# Tuning a helical minibinder against a peroxiredoxin

The starting design is a 63-residue minibinder with four helices. It rests mainly its second and fourth helices against the target, a thioredoxin-dependent peroxiredoxin from Micromonosporaceae.

Target sequence: MTTTVRRRTDDQQFRLQLESNAIWNRMVTPGDRLPDMPLLEVDLGPIHLNRLRDTGPVVLLFFRHASSPECDAALHTYRDALVPALTPLDAHLVAVSPQEPGRLEAVKRRHELDFFVTADPRHTLIDAFNIGFRSPDAQPILGTGRSVLPFAATVVADRTGVIRFAEINADWSTPTAPHRIIEALRPPLTTR

Starting design: MRYRRALRRFRRRVERNPRARRMVRSLYRRFLRRFDRYADEIRRRIGDIDDIYEVVFNMFVFP

Folding the sequences together gives this model.
Amino acid sequence: MTTTVRRRTDDQQFRLQLESNAIWNRMVTPGDRLPDMPLLEVDLGPIHLNRLRDTGPVVLLFFRHASSPECDAALHTYRDALVPALTPLDAHLVAVSPQEPGRLEAVKRRHELDFFVTADPRHTLIDAFNIGFRSPDAQPILGTGRSVLPFAATVVADRTGVIRFAEINADWSTPTAPHRIIEALRPPLTTR
Amino acid sequence: MRYRRALRRFRRRVERNPRARRMVRSLYRRFLRRFDRYADEIRRRIGDIDDIYEVVFNMFVFP
């Protein structure tokens, strides 16, 4: 079995999507606003992004599904390294997936995740950030009627709802390093 | 009517799940910390876990 073929296909789709969208001016970027919408948290049900950010910055992690070793490894790294670093900063960690909620609940339980794990059930947030692409072959993994995947993305919003950081990658082979997320949460040196 | 039925469903969902209970308490603490000027009034009004559930439901969950 080789992962090289699948990796090239994913990279090719990423490049095609970027070219098709005319793209860097349209994907989420620092200065944009966090949408006022709910996500379906697997333990809590609907939870509203604007109300979360009122109590602390929001770190959004977009992942496709937890069926790949790369995604699982990244989730464990964030559980073990990022969550402890975010806690003293009062920041929320929110994982977002187009996968159906029942499957995400199993992911949260199996990997003992202690941060928000949410579904974007109609890819509404994915579309608002313009980080989605169609992948019909993903339906068996995501659940019936679901064919939109996000690029692997990390988006940080401050308490006022302004995006401070956005990094978008083709897949989880290059997950955003926790220290870059933490740096995005620090106040500017000239303002205290 | 609609709020109270939704609150009851939320309460049952959270009470059955120790992970959810911890998340609710964490959100409540963050709410109080951020909105410090109302904290004493809210603490006087909310003396048990059920009131904490309603605060979190009202502030973060209910549309």

Every structure and binding outcome here is a prediction, with no experimental measurement behind it.

The binder's F10, R13 and M23 gather around target L44. Next door, target D43 meets binder N17 through a hydrogen bond, R19 through a salt bridge and A20 through close contact. Further along helix 2, L27 leans on target F116, and R30 reaches target D90 and H92. In helix 4, F60 pairs its backbone with that of H48 on a target strand.

Each variant is built on the working design, the best one so far, and compared with it.

## 1. A20→Y

Problem: What does A20→Y do beside target D43?

Solution: It underperforms badly in silico. Alanine nestles against target D43, whereas the tyrosine variant cannot be placed reliably on the target. A rigid ring may need more room than this spot offers.

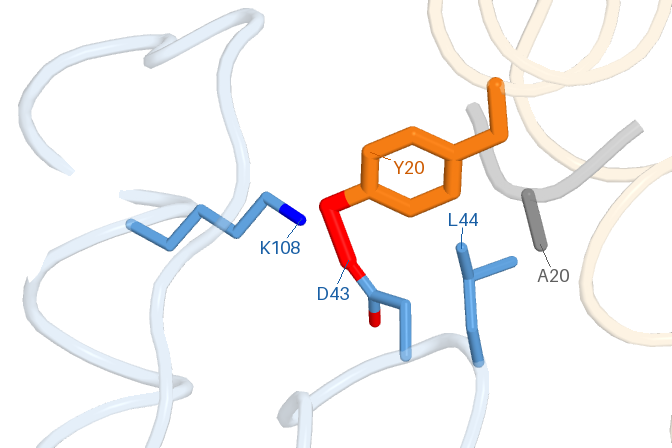
A20→Y near target D43, L44 and K108, with the old side chain gray, the new one orange and target residues blue. Throughout, dashed lines are the polar contacts of just the one model drawn; a bond that most other predictions lack is treated as absent in the text.

## 2. F62→L

Problem: How does F62→L affect the binder's tail?

Solution: The mutation is predicted to be neutral and is not kept. Both residues hydrogen-bond to target R51 through their backbone, which probably makes the ring dispensable.

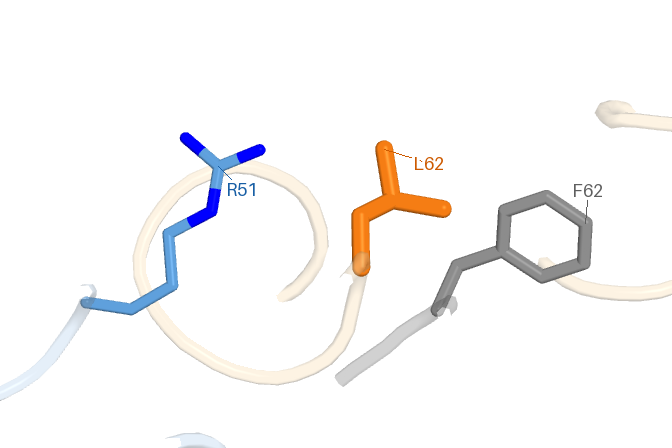
F62→L beside target R51.

## 3. N58→S/F62→L

Problem: What if a helix 4 mutation joins that swap, giving N58→S/F62→L?

Solution: The calculation is again indifferent, and the working design stays. Binder position 58 only grazes target R51 as either asparagine or serine, and position 62 retains its backbone bond to that arginine.

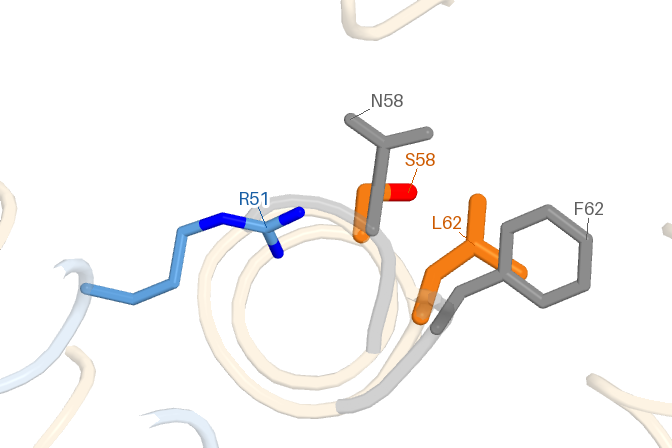
N58→S/F62→L with target R51.

## 4. R19→L/F60→E

Problem: How does R19→L/F60→E fare, removing a positive charge and adding a negative one?

Solution: The predicted effect is strongly negative, with no dependable binding mode. Leucine cannot reproduce the salt bridges from binder R19 to target D43 and E105. Glutamate brings charge where binder F60 lay against target R51, L52 and T55. Either mutation could be responsible.

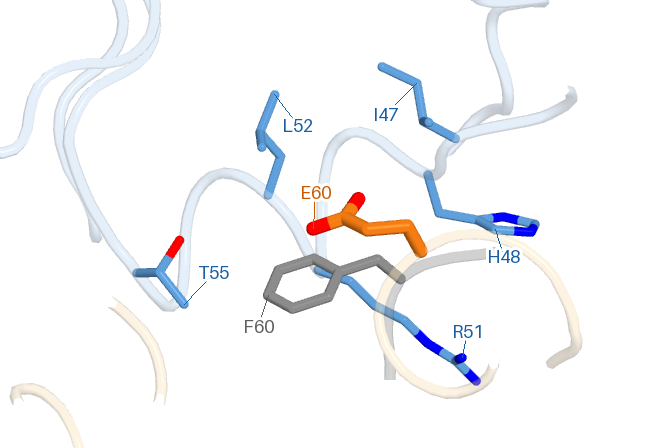
F60→E among target I47, H48, R51, L52 and T55.

## 5. F31→E

Problem: What follows from F31→E, at the interface's edge on helix 2?

Solution: It is predicted to diminish binding. The phenylalanine only brushes target T55, and the glutamate makes no lasting target contact. So small a loss explains little, though the ring might also support the binder's own fold.

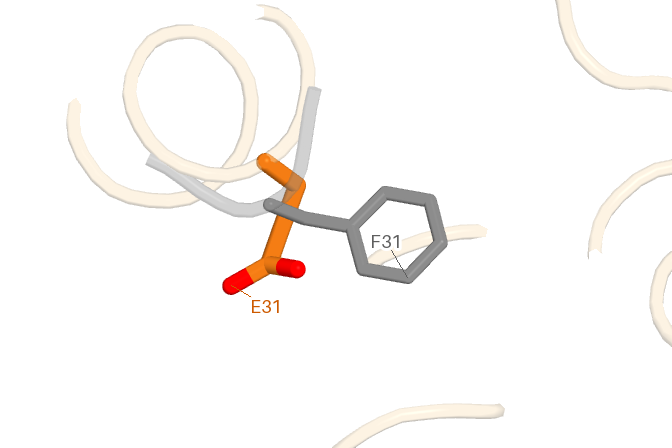
F31→E, with the old binder laid onto the new pose and no target residue close enough to draw.

## 6. A20→L

Problem: How does an aliphatic side chain, A20→L, suit the spot beside target D43?

Solution: The calculation strongly disfavors it. Alanine's close fit gives way to an uncertain placement of the whole binder. Leucine plausibly crowds the target aspartate while offering nothing to its charge.

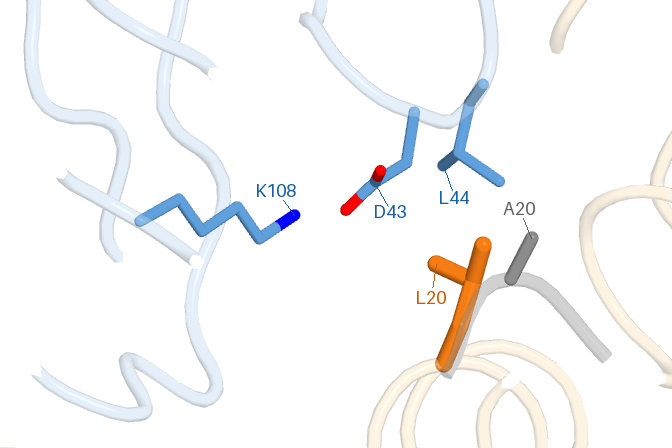
A20→L near target D43, L44 and K108.

## 7. R30→Y

Problem: What happens when R30→Y puts a ring opposite target H92?

Solution: This variant outperforms in silico and becomes the working design. Like arginine, tyrosine contacts target D90 and H92, hydrogen-bonding to H92 and the D90 backbone. It trades a bond to the target's A91 backbone for one to the T55 backbone, and also rests against T55. Binder R34 gains a salt bridge to target D90. A ring tipped with a hydroxyl may suit a patch offering both surface to cover and exposed backbone.

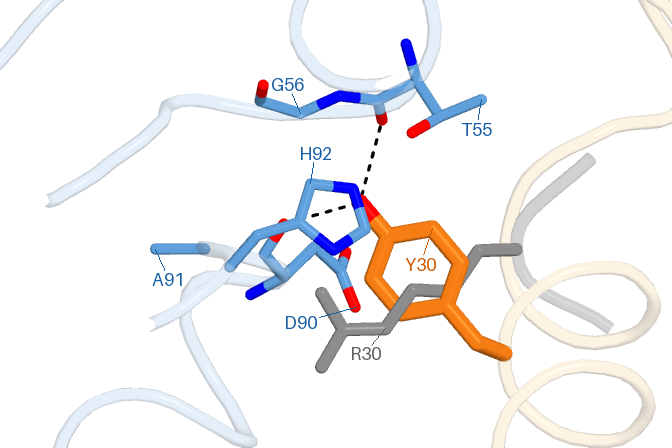
R30→Y with target T55, G56, D90, A91 and H92.

## 8. A20→N/R37→W

Problem: With binder Y30 in place, what does A20→N/R37→W do at the two ends of helix 2?

Solution: The pair is predicted to be highly deleterious. Replacing binder R37 removes a positive charge near target R159, and asparagine enlarges the residue against target D43. No trustworthy complex emerges, so contacts cannot divide the blame.

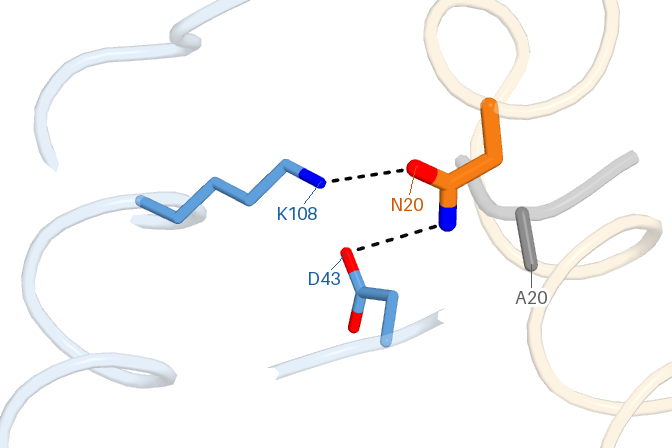
A20→N near target D43 and K108.

## 9. A20→K/R45→E

Problem: How do the two charge changes in A20→K/R45→E play out?

Solution: They come out about even in silico and are not adopted. Lysine keeps alanine's contact with target D43, although binder N17 loses its hydrogen bond there. In helix 3, the glutamate removes a like-charge encounter with target R51 but finds no stable partner. A flexible, positive side chain may be tolerable beside the aspartate, or the mutations may offset each other.

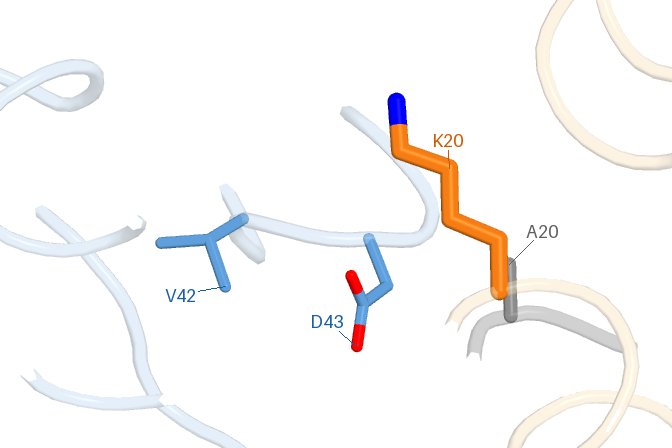
A20→K beside target V42 and D43.

## 10. L27→D

Problem: What does L27→D do in the middle of helix 2?

Solution: Predicted binding falls sharply. Leucine makes a hydrophobic contact with target F116, while the aspartate variant finds no convincing way to sit. Burying a carboxylate against that ring would probably be costly, since the charge must shed water.

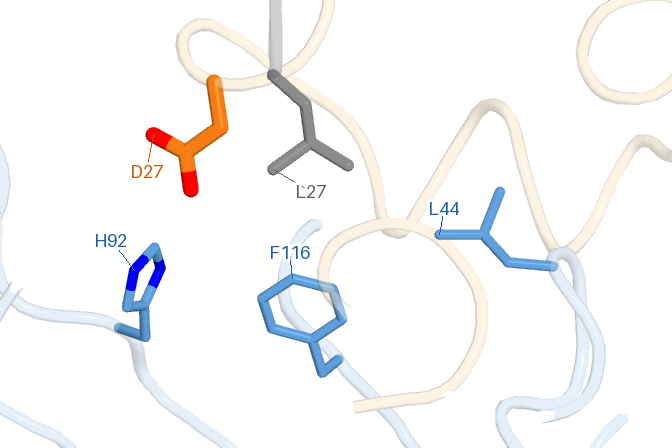
L27→D, laid onto the earlier design's pose, with target L44, H92 and F116.

## 11. D48→S/F60→V

Problem: What comes of shrinking a loop residue and a helix 4 residue with D48→S/F60→V?

Solution: The pair is predicted to boost binding greatly, and it joins Y30 in the working design. Binder F60 lay against target L52 and H92. Valine instead meets target I47, L52 and F116, preserving the backbone pairing with target H48. Binder F31 settles against target T55, while Y30 gives up its hydrogen bonds to target T55 and H92.

Binder position 48 has no persistent target contact before or after. A snugger hydrophobic fit for valine is therefore the likelier explanation, though neither mutation is tested alone.

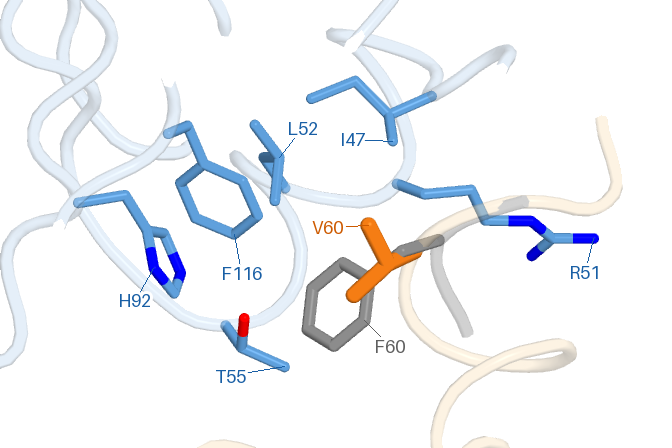
F60→V among target I47, R51, L52, T55, H92 and F116.

## 12. F31→K

Problem: Now that binder F31 rests on target T55, what does F31→K change?

Solution: The predicted effect is negative. Lysine contacts target T55 and H92 and hydrogen-bonds to the backbone of T55 and D90. However, binder Y30 loses its hold on target D90 and H92, suggesting that the two neighbors compete for the same partners.

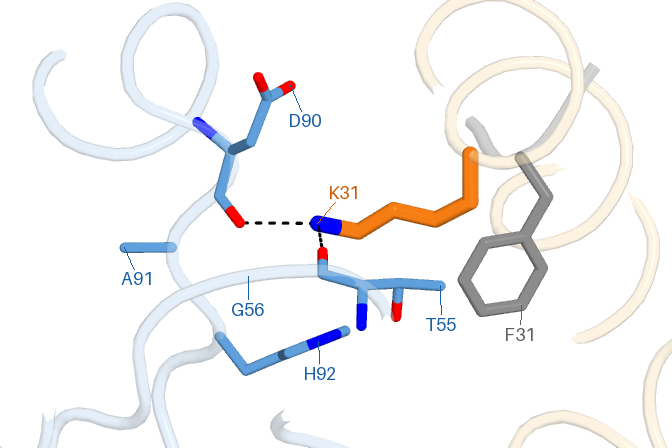
F31→K with target T55, G56, D90, A91 and H92.

## 13. L27→F

Problem: How does a larger hydrophobic residue, L27→F, fare against target F116?

Solution: It is heavily disfavored by the calculation. The ring keeps leucine's contact with target F116 and adds L52 and H92. Elsewhere, binder M23 loses target L44, and binder F31 loses target T55. The extra bulk may nudge helix 2 out of its seat.

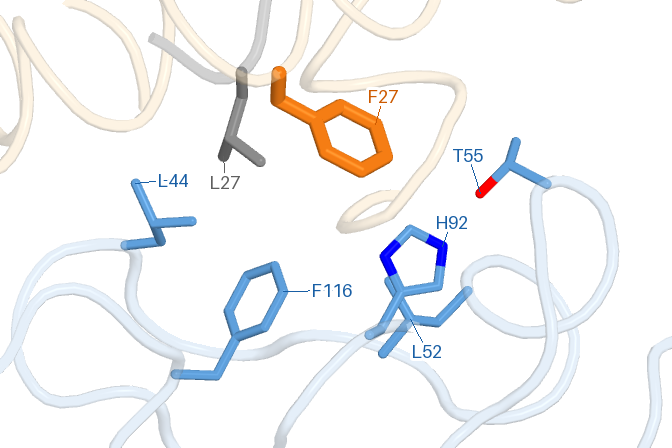
L27→F among target L44, L52, T55, H92 and F116.

## 14. P63→D

Problem: What does P63→D do at the binder's C terminus?

Solution: It is predicted to be neutral, so proline stays. Aspartate remains against target H48, adding a hydrogen bond to N50 and a salt bridge to R51. Binder F62 loses its backbone bond to that arginine, so gains and losses may cancel.

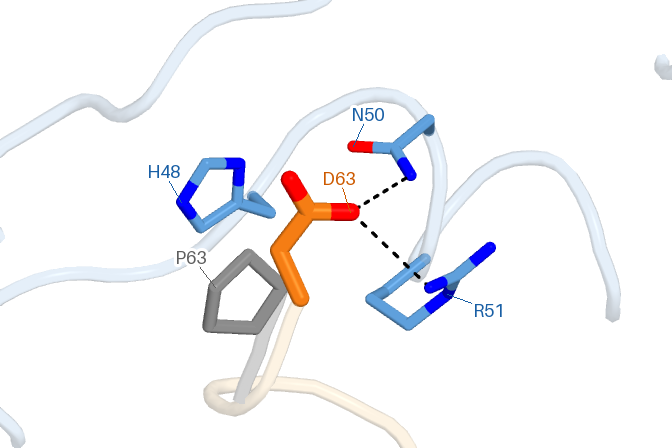
P63→D beside target H48, N50 and R51.

## 15. A20→N

Problem: What does A20→N do as a single mutation?

Solution: It underperforms by a wide margin in silico. With asparagine replacing the alanine against target D43, the complex has no well-defined arrangement. Even modest added bulk seems hard to fit when it branches near the backbone. This mutation could account for variant 8, though the working design has since changed.

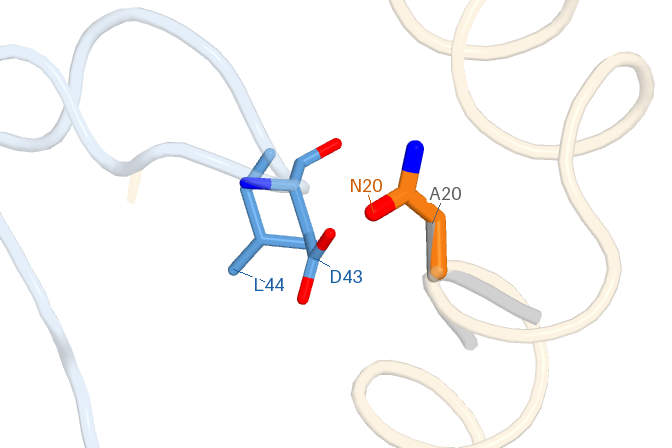
A20→N, laid onto the earlier design's pose, with target D43 and L44.

## 16. R19→Y/M23→V

Problem: How does the start of helix 2 respond to R19→Y/M23→V?

Solution: A large loss of binding is predicted. Binder R19 formed salt bridges with target D43 and E105, whereas tyrosine only leans on target R109. Binder M23 spanned target E41, L44 and F116, whereas the shorter valine touches D43 and L44. Lost charge pairing and lost reach could both contribute.

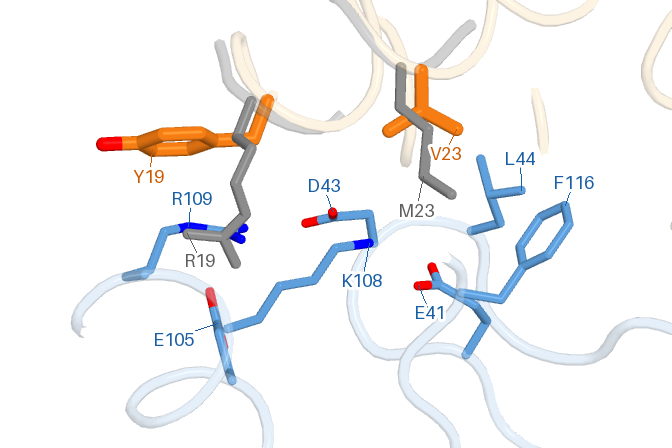
R19→Y/M23→V with target E41, D43, L44, E105, K108, R109 and F116.

## 17. R13→I

Problem: What does R13→I do on helix 1, beside target L44?

Solution: The calculation finds it severely deleterious. Arginine lies along target L44 and G45, while isoleucine reaches only L44. Distant contacts shift too, with binder F31 leaving target T55. Side-chain length may matter here, but the contacts do not fully explain so large a drop.

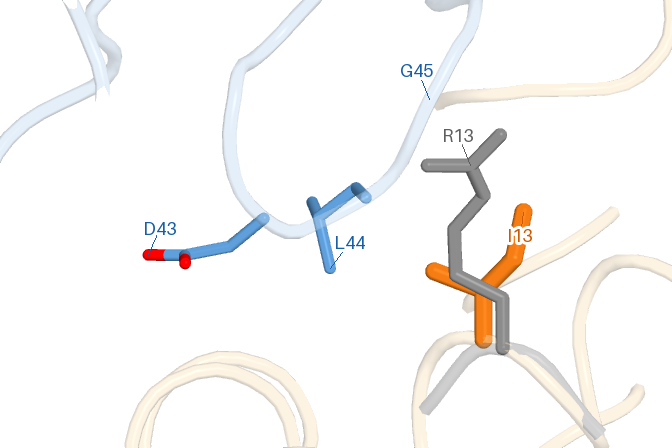
R13→I near target D43, L44 and G45.

## 18. R34→L/P63→Q

Problem: What results from changing helix 2 and the tail together with R34→L/P63→Q?

Solution: The variant falls far behind in silico. Leucine touches target T55 but forfeits arginine's salt bridge to target D90 and hydrogen bond to the T87 backbone, although binder R33 picks up a bridge to D90. Glutamine hydrogen-bonds to target D36 and H48 but lacks proline's backbone bond to R51. Binder V60 also loses target F116. The cost cannot be assigned to either mutation alone.

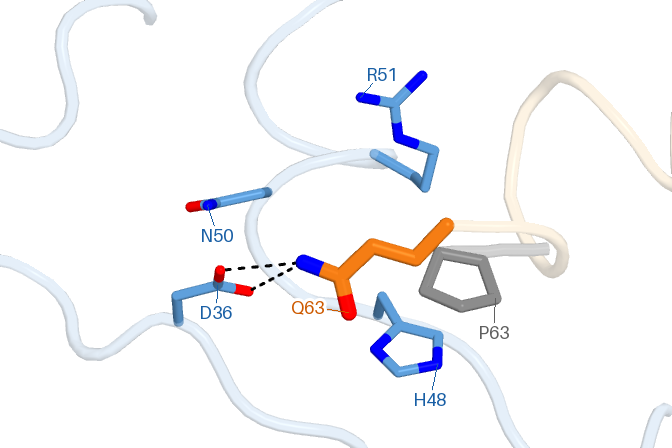
P63→Q with target D36, H48, N50 and R51.

## What this target wants from a binder

The best design overall carries R30→Y/D48→S/F60→V. It far outperforms the starting design in silico, and its interface is modelled with confidence.

Final design: MRYRRALRRFRRRVERNPRARRMVRSLYRYFLRRFDRYADEIRRRIGSIDDIYEVVFNMVVFP

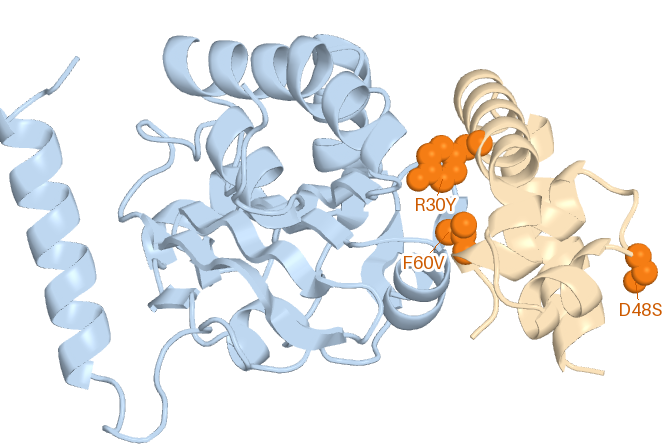
The final complex, with the target pale blue, the binder pale orange and the side chains of R30→Y/D48→S/F60→V as orange spheres.

The predictions favor a hydrophobic center built from side chains of the proper size. Binder M23, L27 and V60 share target F116, with leucine preferred at 27 and compact valine apparently suiting 60. Backbone hydrogen bonds tie the binder's last residues to target H48 and R51, leaving some side-chain freedom at binder positions 62 and 63.

Around target D43 and L44, the favored binder has a long arginine at 13, an arginine at 19 to pair with target D43 and E105, and a small alanine at 20. Toward target T55, D90 and H92, it has tyrosine at 30, phenylalanine at 31 and a salt-bridging arginine at 34. The evidence for binder positions 19, 23, 34 and 60 comes only from paired mutations.

The calculations argue against aspartate or phenylalanine at binder position 27, either charge at 31, and isoleucine at 13. They also disfavor tyrosine, leucine and asparagine at 20, where lysine is tolerated in the company of R45→E. Added contacts are not enough on their own: the predictions favor side chains that fit their patch while leaving the rest of the binder well seated.